Designing a small helical binder against the enamine deaminase RidA

Target, an actinomycete RidA (YjgF/YER057c/UK114 family): MSTNRQNISSGSPREPVLGYSRAVRVGNLVFVAGTTSGGIGEDAESQTREIFTRISKALEQAGASYEDVVRTRVYLTHLARDFDAVGAVHGEIFGEIRPVTATIGVSELASPDVLVEVEVDAVLA

Starting binder, 67 residues: SMSYKELFRRVLEGLREDGKISPEMAEALIEALRKAEDPGFAREWLAFFKKGFGMDLEELREYVASR

Predicted starting complex, target first:
């Protein structure tokens, strides 16, 4: 039985190696994978802005937009230091939408220069 | 000069021919490469080749040129 499922790729070589997609749409549900800035941005604010540009592109490829986002999860390697700057970018984008969210400190991400990683879930009407 | 996408594709083909990656993995990686459009995709792919196969950009170019 085939499913109503769309796997969306970023073109990252890690996708086939690690067995993941940039995003998956199943019916009206959209799940965007943990997204980093790909080395763009020297601080958490600038990395977060690039991350959300990439997330917006993935959402669009799934037929969604920020307006459909119901959940964000934010992972920071320097939680106390970067919480407010990253939160401000999140607030600029989601101030009217107000998804549920968690911002969590982690010991490491993919490399030492990666300060922020974000995943989102969306539900289309 | 050769674009990053053409360079990386030829590296992947060489790795397949040398038995370093399976034909199935080579096909999947070449397809991922075709879809790469994010700013900085070349940096990500260079890191992939460096970590996975020990080759920096100069070594990738030498690898392709030697074939």
């Amino acid at each position: 039985m085939s499913t109503n499922r769309q796997n969306i790729s970023s073109g990252s070589p890690r996708e086939p190696v690690l067995g993941y997609s940039r995003a998956v749409r199943v019916g009206n549900l959209v799940f965007v994978a943990g997204t980093t800035s790909g080395g763009i941005g020297e601080d958490a604010e600038s990395q977060t802005r690039e991350i959300f540009t990439r997330i917006s592109k993935a959402l669009e490829q799934a037929g969604a937009s920020y307006e459909d986002v119901v959940r964000t999860r934010v992972y920071l390697t320097h939680l106390a230091r970067d919480f407010d700057a990253v939160g401000a970018v999140h607030g600029e984008i989601f101030g009217e939408i107000r998804p549920v969210t968690a911002t969590i400190g982690v010991s490491e991400l993919a490399s030492p220069d990666v300060l922020v990683e974000v995943e989102v879930d969306a539900v289309l009407a | 000069s050769m674009s990053y996408k053409e360079l990386f594709r030829r590296v992947l083909e060489g790795l397949r021919e040398d038995g370093k990656i399976s034909p199935e993995m080579a096909e999947a990686l070449i397809e991922a490469l075709r879809k790469a459009e994010d700013p900085g995709f070349a940096r990500e792919w260079l890191a992939f080749f460096k970590k996975g196969f020990g080759m920096d950009l100069e070594e990738l170019r030498e690898y392709v040129a030697s074939r």

RidA proteins are best known for clearing reactive enamine and imine intermediates from metabolism. The patch in play here combines greasy and charged features. P13, R14, P16 and V17 lie on one helical stretch of the target, and E50, R54 and K57 on another. R22 sits on a strand, while S9 to S12 and G38 to I40 form loops.

The starting binder meets this patch with helix 2, helix 3 and the loop between them. M25, A28 and L29 on helix 2 cover the target's prolines, with A32 further along against G11. In the loop, D38 pairs with R22 and R54. On helix 3, E44, W45 and F48 face S12, G11, P13 and V17.

Every structure and every binding outcome below is computed; nothing here has been measured in a laboratory. Each variant is compared with the reference, meaning the best design so far, which changes only when a variant is predicted to beat it.

1. The first variant joins two edits, A32V/F48L. In the starting binder, A32 on helix 2 rests on the target's G11, and F48 on helix 3 covers P13 and V17. What's the verdict on A32V/F48L?

Result: Unfavourable, with weaker predicted binding, so the reference stays put. V32 touches more of the target, reaching G11, S12 and P16, but L48 keeps only P13. E44 gains a salt bridge to R14, while D38 and P39 lose their contacts with R54. Leucine's smaller, non-aromatic side chain may cover V17 less well, though the pair can't be separated.

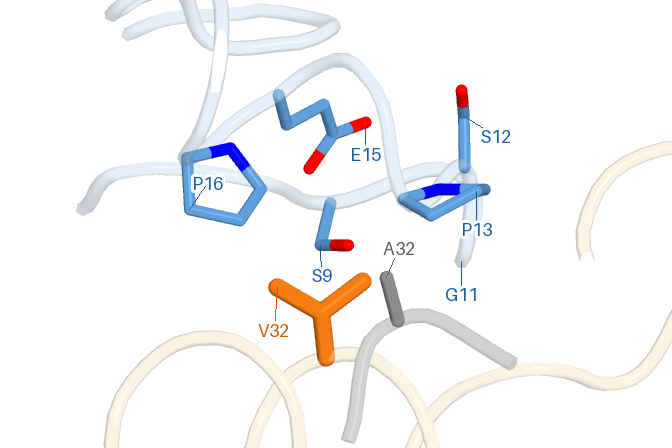
Close-up of A32V near the target's G11, S12 and P16, with the old side chain in gray, the new one in orange and target residues in blue. Only one of the repeated predictions is pictured each time, with dashes for its possible hydrogen bonds; a bond that most other predictions lack is treated as absent in the text.

2. Position 32 again, this time alone: A32S. The alanine's contact is with G11, in a target loop rich in serine and glycine. In which direction does A32S push binding?

Result: Upward, by prediction, and S32 joins the reference. The contact is still with G11 and nothing else changes clearly. Serine is nearly as small as alanine but polar, which probably suits this polar loop. As a single edit, it can be credited with the gain.

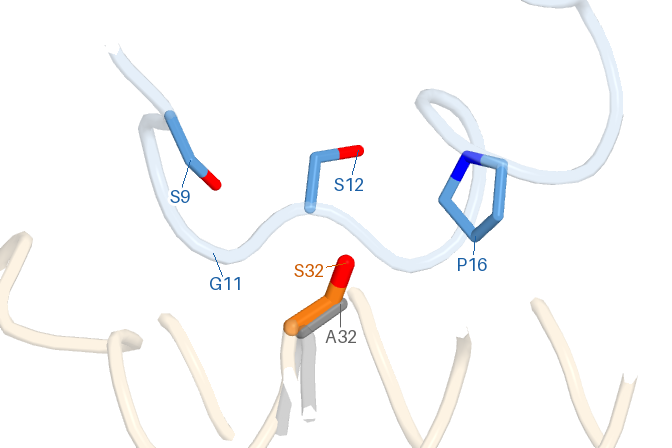
Close-up of A32S beside the target's G11 and S12.

3. The next variant is V11A/D38E. V11 on helix 1 has no steady contact with the target. D38, in the loop between helices 2 and 3, forms salt bridges with R22, R54 and K57. Can you please tell me, is the V11A/D38E variant better, worse, or the same as the reference for binding the target?

Result: Better, according to the model, and both edits are carried forward. E38 holds R22 and R54 but no longer pairs with K57, and R43 loses a hydrogen bond to the backbone of G39. A11 still touches nothing. Glutamate keeps the negative charge the arginines call for, but the contacts don't explain why the variant improves.

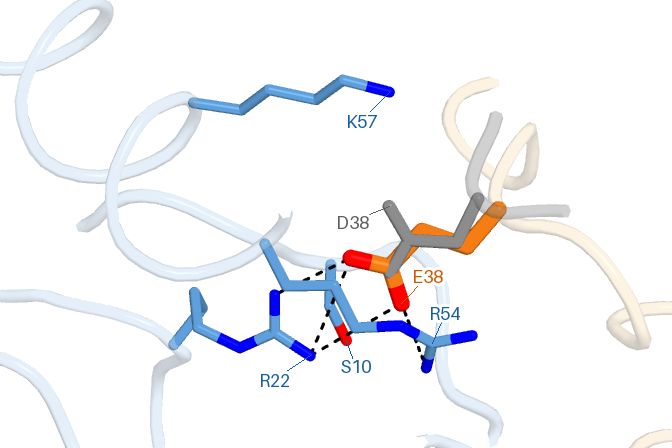
Close-up of D38E facing the target's R22, R54 and K57.

4. R34A/E38D puts aspartate back at position 38 and trims an arginine on helix 2. R34 makes no steady contact, while E38 pairs with R22 and R54. Relative to the reference, is the R34A/E38D variant a tighter or a looser binder of the target?

Result: Looser, the prediction says, and the reference keeps R34 and E38. D38 still pairs with both arginines, and S32 even gains a hydrogen bond to the backbone of S12. Nothing in these contacts accounts for the loss. Glutamate has now come out ahead of aspartate twice, but each time with a second edit alongside.

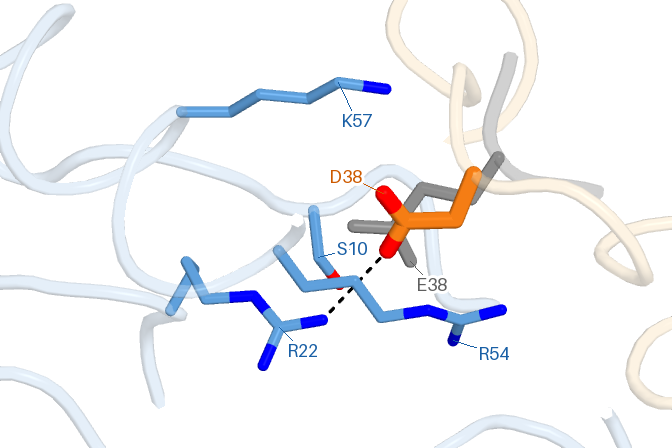
Close-up of E38D facing the target's R22, R54 and K57.

5. K35R/E44V works at both edges of the serine loop. K35, near the end of helix 2, only grazes S9, S10 and G11. E44 on helix 3 hydrogen-bonds to S12 and lies against S12 and P13. Does K35R/E44V compromise recognition of the target?

Result: Yes, recognition is predicted to be badly compromised, and neither edit is kept. The model settles on no reliable placement for this variant, so there are no new contacts to read. Valine can't form the side-chain hydrogen bond that glutamate offers S12, which may contribute, but K35R changed too.

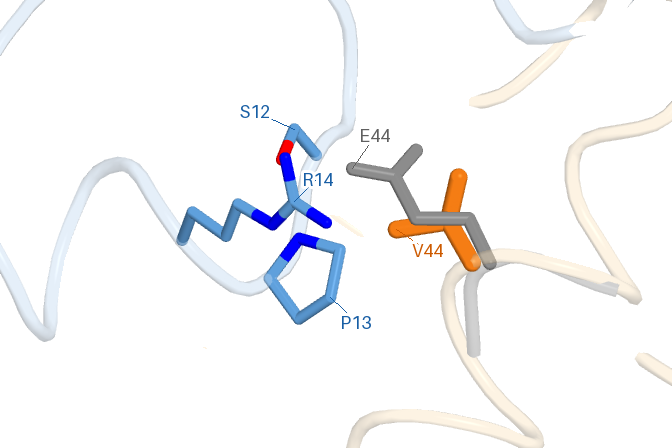
E44V near the target's S12, P13 and R14, with the variant laid onto the earlier design's pose.

6. A28N/E44K places a polar side chain at A28, which sits against P16, and reverses the charge at E44, the partner of S12 and P13. What's the verdict on A28N/E44K?

Result: Unfavourable, with far weaker predicted binding; the reference is unchanged. N28 still rests on P16. K44 loses the contacts with S12 and P13 and ends up near R54, another positive charge. That repulsion is a likely part of the problem, though A28N can't be cleared of blame.

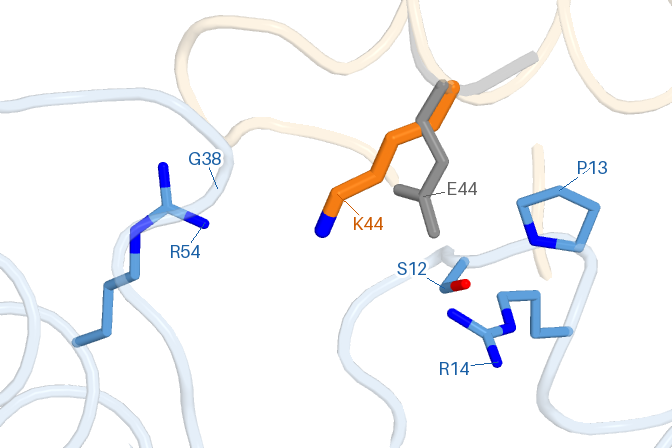
Close-up of E44K with the target's S12, P13 and R54 nearby.

7. E38K is a single edit that flips a charge. E38 forms salt bridges with R22 and R54 and also lies against R54. In which direction does E38K push binding?

Result: Sharply downward in the model, so E38 stays. K38 has no steady contact with the target, and the neighbouring P39 loses its backbone hydrogen bond to R54. The likely reason is simple: a positive lysine is repelled by the arginines that the glutamate attracts.

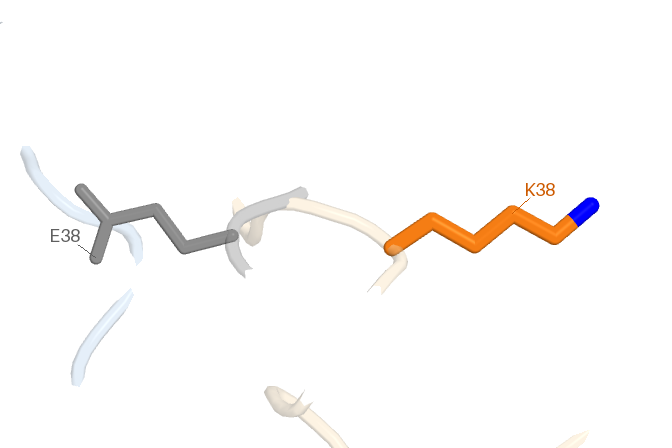
Close-up of E38K, with the old binder laid onto the new pose and no target residue close enough to be drawn.

8. E24K/E37D changes two acidic residues that have no steady contact with the target. E24 is near the start of helix 2, and E37 is in the loop just before E38. Can you please tell me, is the E24K/E37D variant better, worse, or the same as the reference for binding the target?

Result: Better, by prediction, and both edits enter the reference. D37 now forms a salt bridge with K57, while K24 still touches nothing. The new pairing of opposite charges is a reasonable explanation, though the contribution of E24K is unknown.

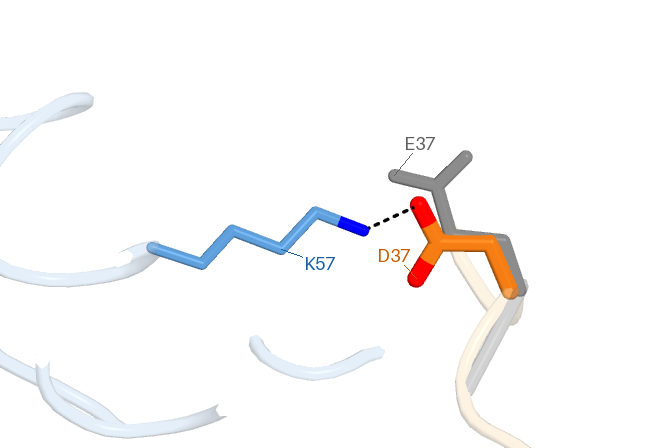
Close-up of E37D beside the target's K57.

9. E17Q/F41W/L46A/E62R spreads four edits over helices 1, 3 and 4. None of the four original residues makes steady contact with the target. Relative to the reference, is the E17Q/F41W/L46A/E62R variant a tighter or a looser binder of the target?

Result: Tighter, the model expects, and all four edits are carried forward. The new residues don't make steady contact either, so the interface doesn't explain the gain. An indirect effect through the binder's own fold is possible, but nothing here shows it or says which edit matters.

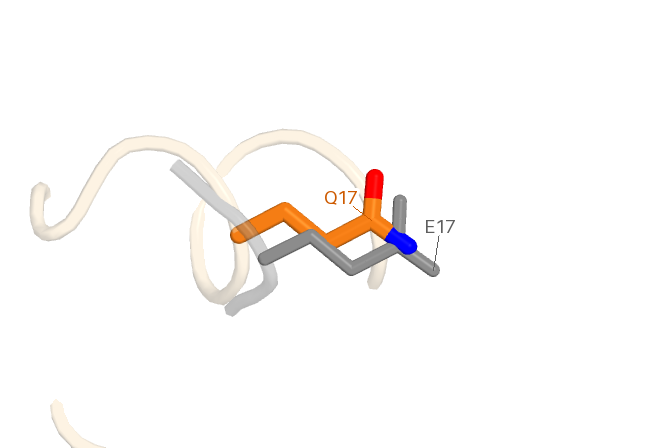
Close-up of E17Q on helix 1, with no target residue close enough to be drawn.

10. L33H/P39Y edits helix 2 and the loop. L33 makes only a marginal contact with G11. P39 lies against I40 and forms a backbone hydrogen bond to R54. Does L33H/P39Y compromise recognition of the target?

Result: Yes, severely, according to the prediction, and the reference keeps L33 and P39. Neither H33 nor Y39 holds a steady contact, and E38 loses its salt bridges to R22 and R54. S32 and K35 pick up contacts around S9, S12 and P16, evidently not enough to compensate. Bulky tyrosine may disturb the loop that presents E38, but the two edits are not separated.

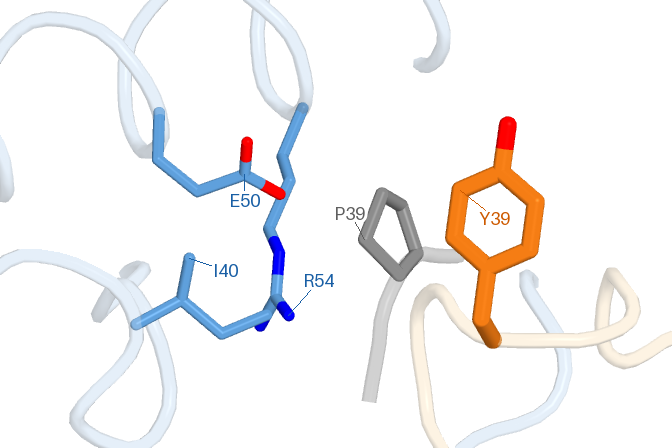
Close-up of P39Y near the target's I40 and R54.

11. L29D/G40F swaps a greasy residue for a charged one and a tiny one for a bulky one. L29 on helix 2 covers P13 and P16; G40 in the loop skims G38 and I40. What's the verdict on L29D/G40F?

Result: Unfavourable, with far weaker predicted binding, and the reference stands. No dependable pose emerges, so the new contacts are unknown. A charged aspartate is a poor match for two prolines, which probably hurts, while the share due to G40F is unclear.

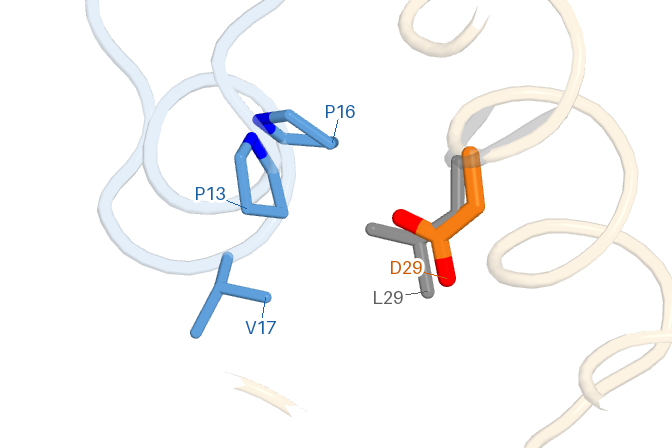
L29D near the target's P13 and P16, with the variant laid onto the earlier design's pose.

12. Y4L/M25Y/S32A/D37G touches four places. Y4 on helix 1 has no steady contact, M25 covers P16 and V17, S32 rests on G11, and D37 pairs with K57. In which direction does Y4L/M25Y/S32A/D37G push binding?

Result: Strongly downward in the prediction, and none of the four is kept. Y25 still covers P16 and V17, and A32 still meets G11. G37 has no side chain to pair with K57, and A28 loses its contact with P16. The missing salt bridge is a plausible factor, but four edits at once leave the blame shared.

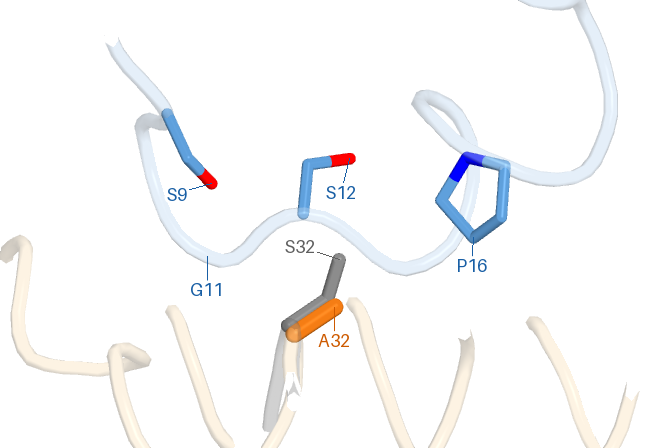
Close-up of S32A beside the target's G11 and S12.

13. K35V/R43F removes two positive charges. K35 grazes S9, S10 and G11, and R43 on helix 3 grazes G38 and G39. Can you please tell me, is the K35V/R43F variant better, worse, or the same as the reference for binding the target?

Result: About the same, by prediction, so the reference keeps K35 and R43. V35 grazes the same three residues, and F43 has no steady contact. Both original contacts were slight, which probably explains why so little changes.

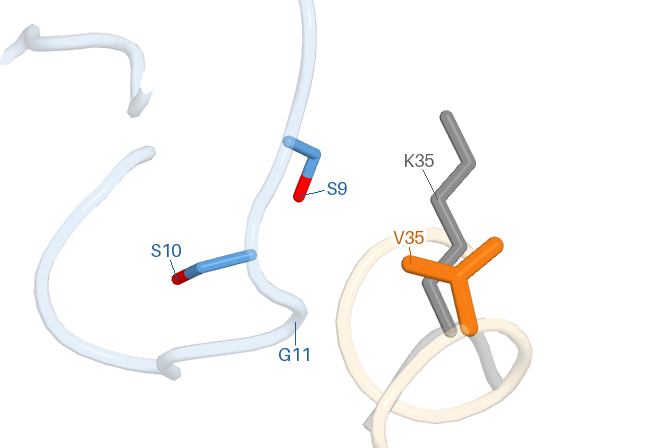
Close-up of K35V near the target's S9, S10 and G11.

14. E44M is a single edit on helix 3. E44 hydrogen-bonds to S12 and lies against S12 and P13. Relative to the reference, is the E44M variant a tighter or a looser binder of the target?

Result: Looser, the model predicts, and E44 remains. M44 still lies against S12 and P13, but the hydrogen bond is gone. Methionine is similar in length and lacks the charge, so the loss likely reflects the missing polar interaction.

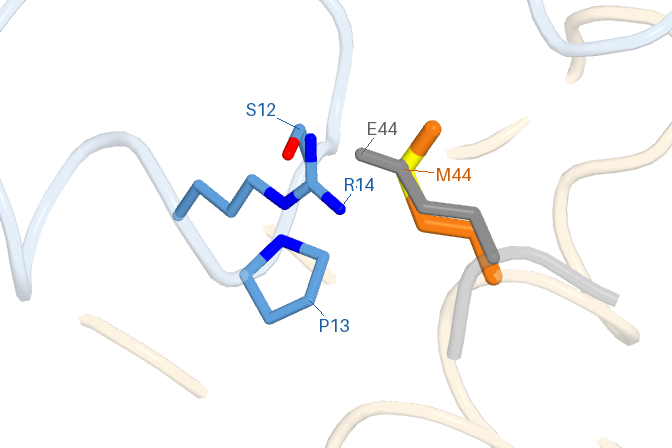
Close-up of E44M against the target's S12 and P13.

15. E38Q/E44Y replaces both key acids. E38 pairs with R22 and R54, and E44 bonds to S12 and covers P13. Does E38Q/E44Y compromise recognition of the target?

Result: Yes, recognition is predicted to suffer greatly, and both glutamates stay. Q38 makes only faint contacts, and Y44 shifts to G38. P39 also loses I40, and F48 loses V17. Neutral glutamine can't form salt bridges with the arginines, which probably accounts for part of the drop.

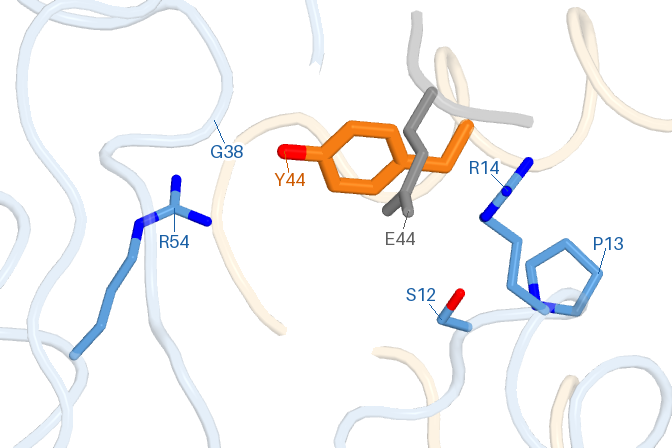
Close-up of E44Y near the target's S12, P13 and G38.

16. K35T/W45H pairs the end of helix 2 with a large aromatic on helix 3. K35 grazes S9, S10 and G11. W45 covers P13 and hydrogen-bonds to the backbone of G11. What's the verdict on K35T/W45H?

Result: Unfavourable, with far weaker predicted binding, and the reference holds. H45 still covers P13 but no longer bonds to G11, and T35 barely reaches G11. Histidine's smaller ring probably replaces tryptophan poorly, though K35T came with it.

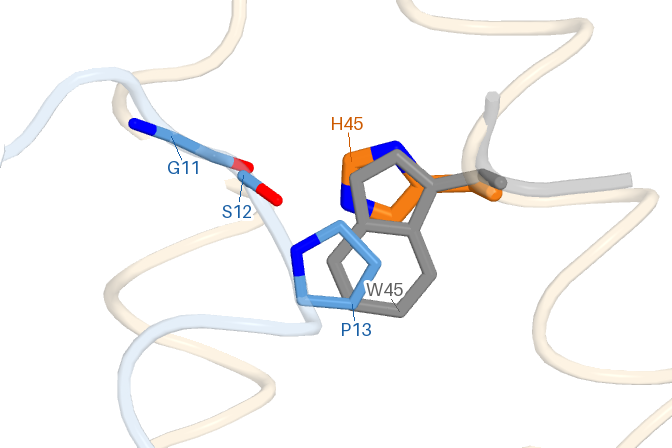
Close-up of W45H near the target's G11 and P13.

17. L33F/F48M changes the marginal G11 neighbour L33 and the aromatic F48, which covers P13 and V17. In which direction does L33F/F48M push binding?

Result: Far downward in the model, and the reference is unchanged. M48 keeps P13 but loses V17, and F33 has no steady contact. S32 gains contacts with S12 and P16 without rescuing the variant. The loss of an aromatic side chain against V17 may matter, but L33F is also in play.

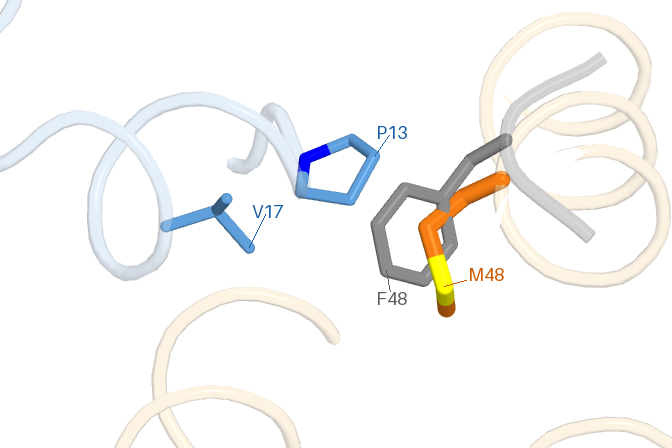
Close-up of F48M against the target's P13 and V17.

The best design overall is therefore the reference that emerged from the ninth variant. It differs from the starting binder by V11A, E17Q, E24K, A32S, E37D, D38E, F41W, L46A and E62R, and is predicted to bind far better.

Final binder: SMSYKELFRRALEGLRQDGKISPKMAEALIESLRKADEPGWAREWAAFFKKGFGMDLEELRRYVASR

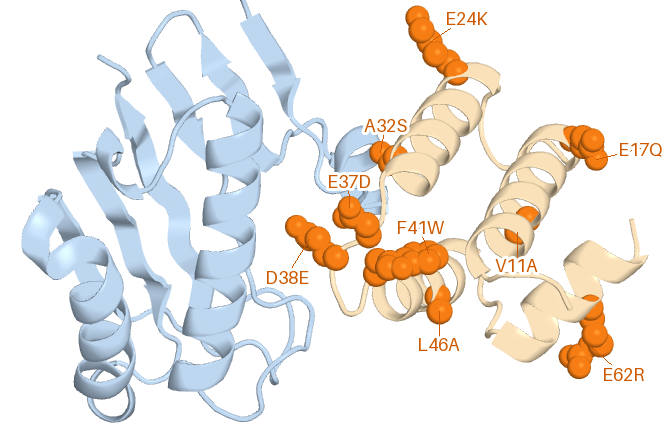
The whole final complex, with the target in pale blue, the binder in pale orange and the side chains that differ from the start as orange spheres.

What does this target want from a binder? The predictions favor an acidic loop facing the target's basic cluster. Position 38 needs a negative charge for R22 and R54: lysine alone is heavily penalised, and glutamate seems preferable to aspartate, though that comparison never stands alone. Aspartate at 37 probably helps by reaching K57. P39 looks worth keeping beside them.

On helix 3, glutamate at 44 is favored for S12 and P13. Methionine alone weakens predicted binding, and valine, lysine and tyrosine each appear in variants that fare far worse. Keep the large aromatics W45 and F48 over G11, P13 and V17; every replacement tried there accompanies a loss, always with another edit.

On helix 2, a small polar serine at 32 suits G11, while greasy M25, A28 and L29 cover P13, P16 and V17. Avoid a charge at 29, and be cautious with L33, whose changes only appear in losing pairs. K35 looks more tolerant, since valine there is part of a neutral pair. Finally, residues away from the interface deserve attention too: four such edits together improve the prediction, for reasons the contacts don't reveal.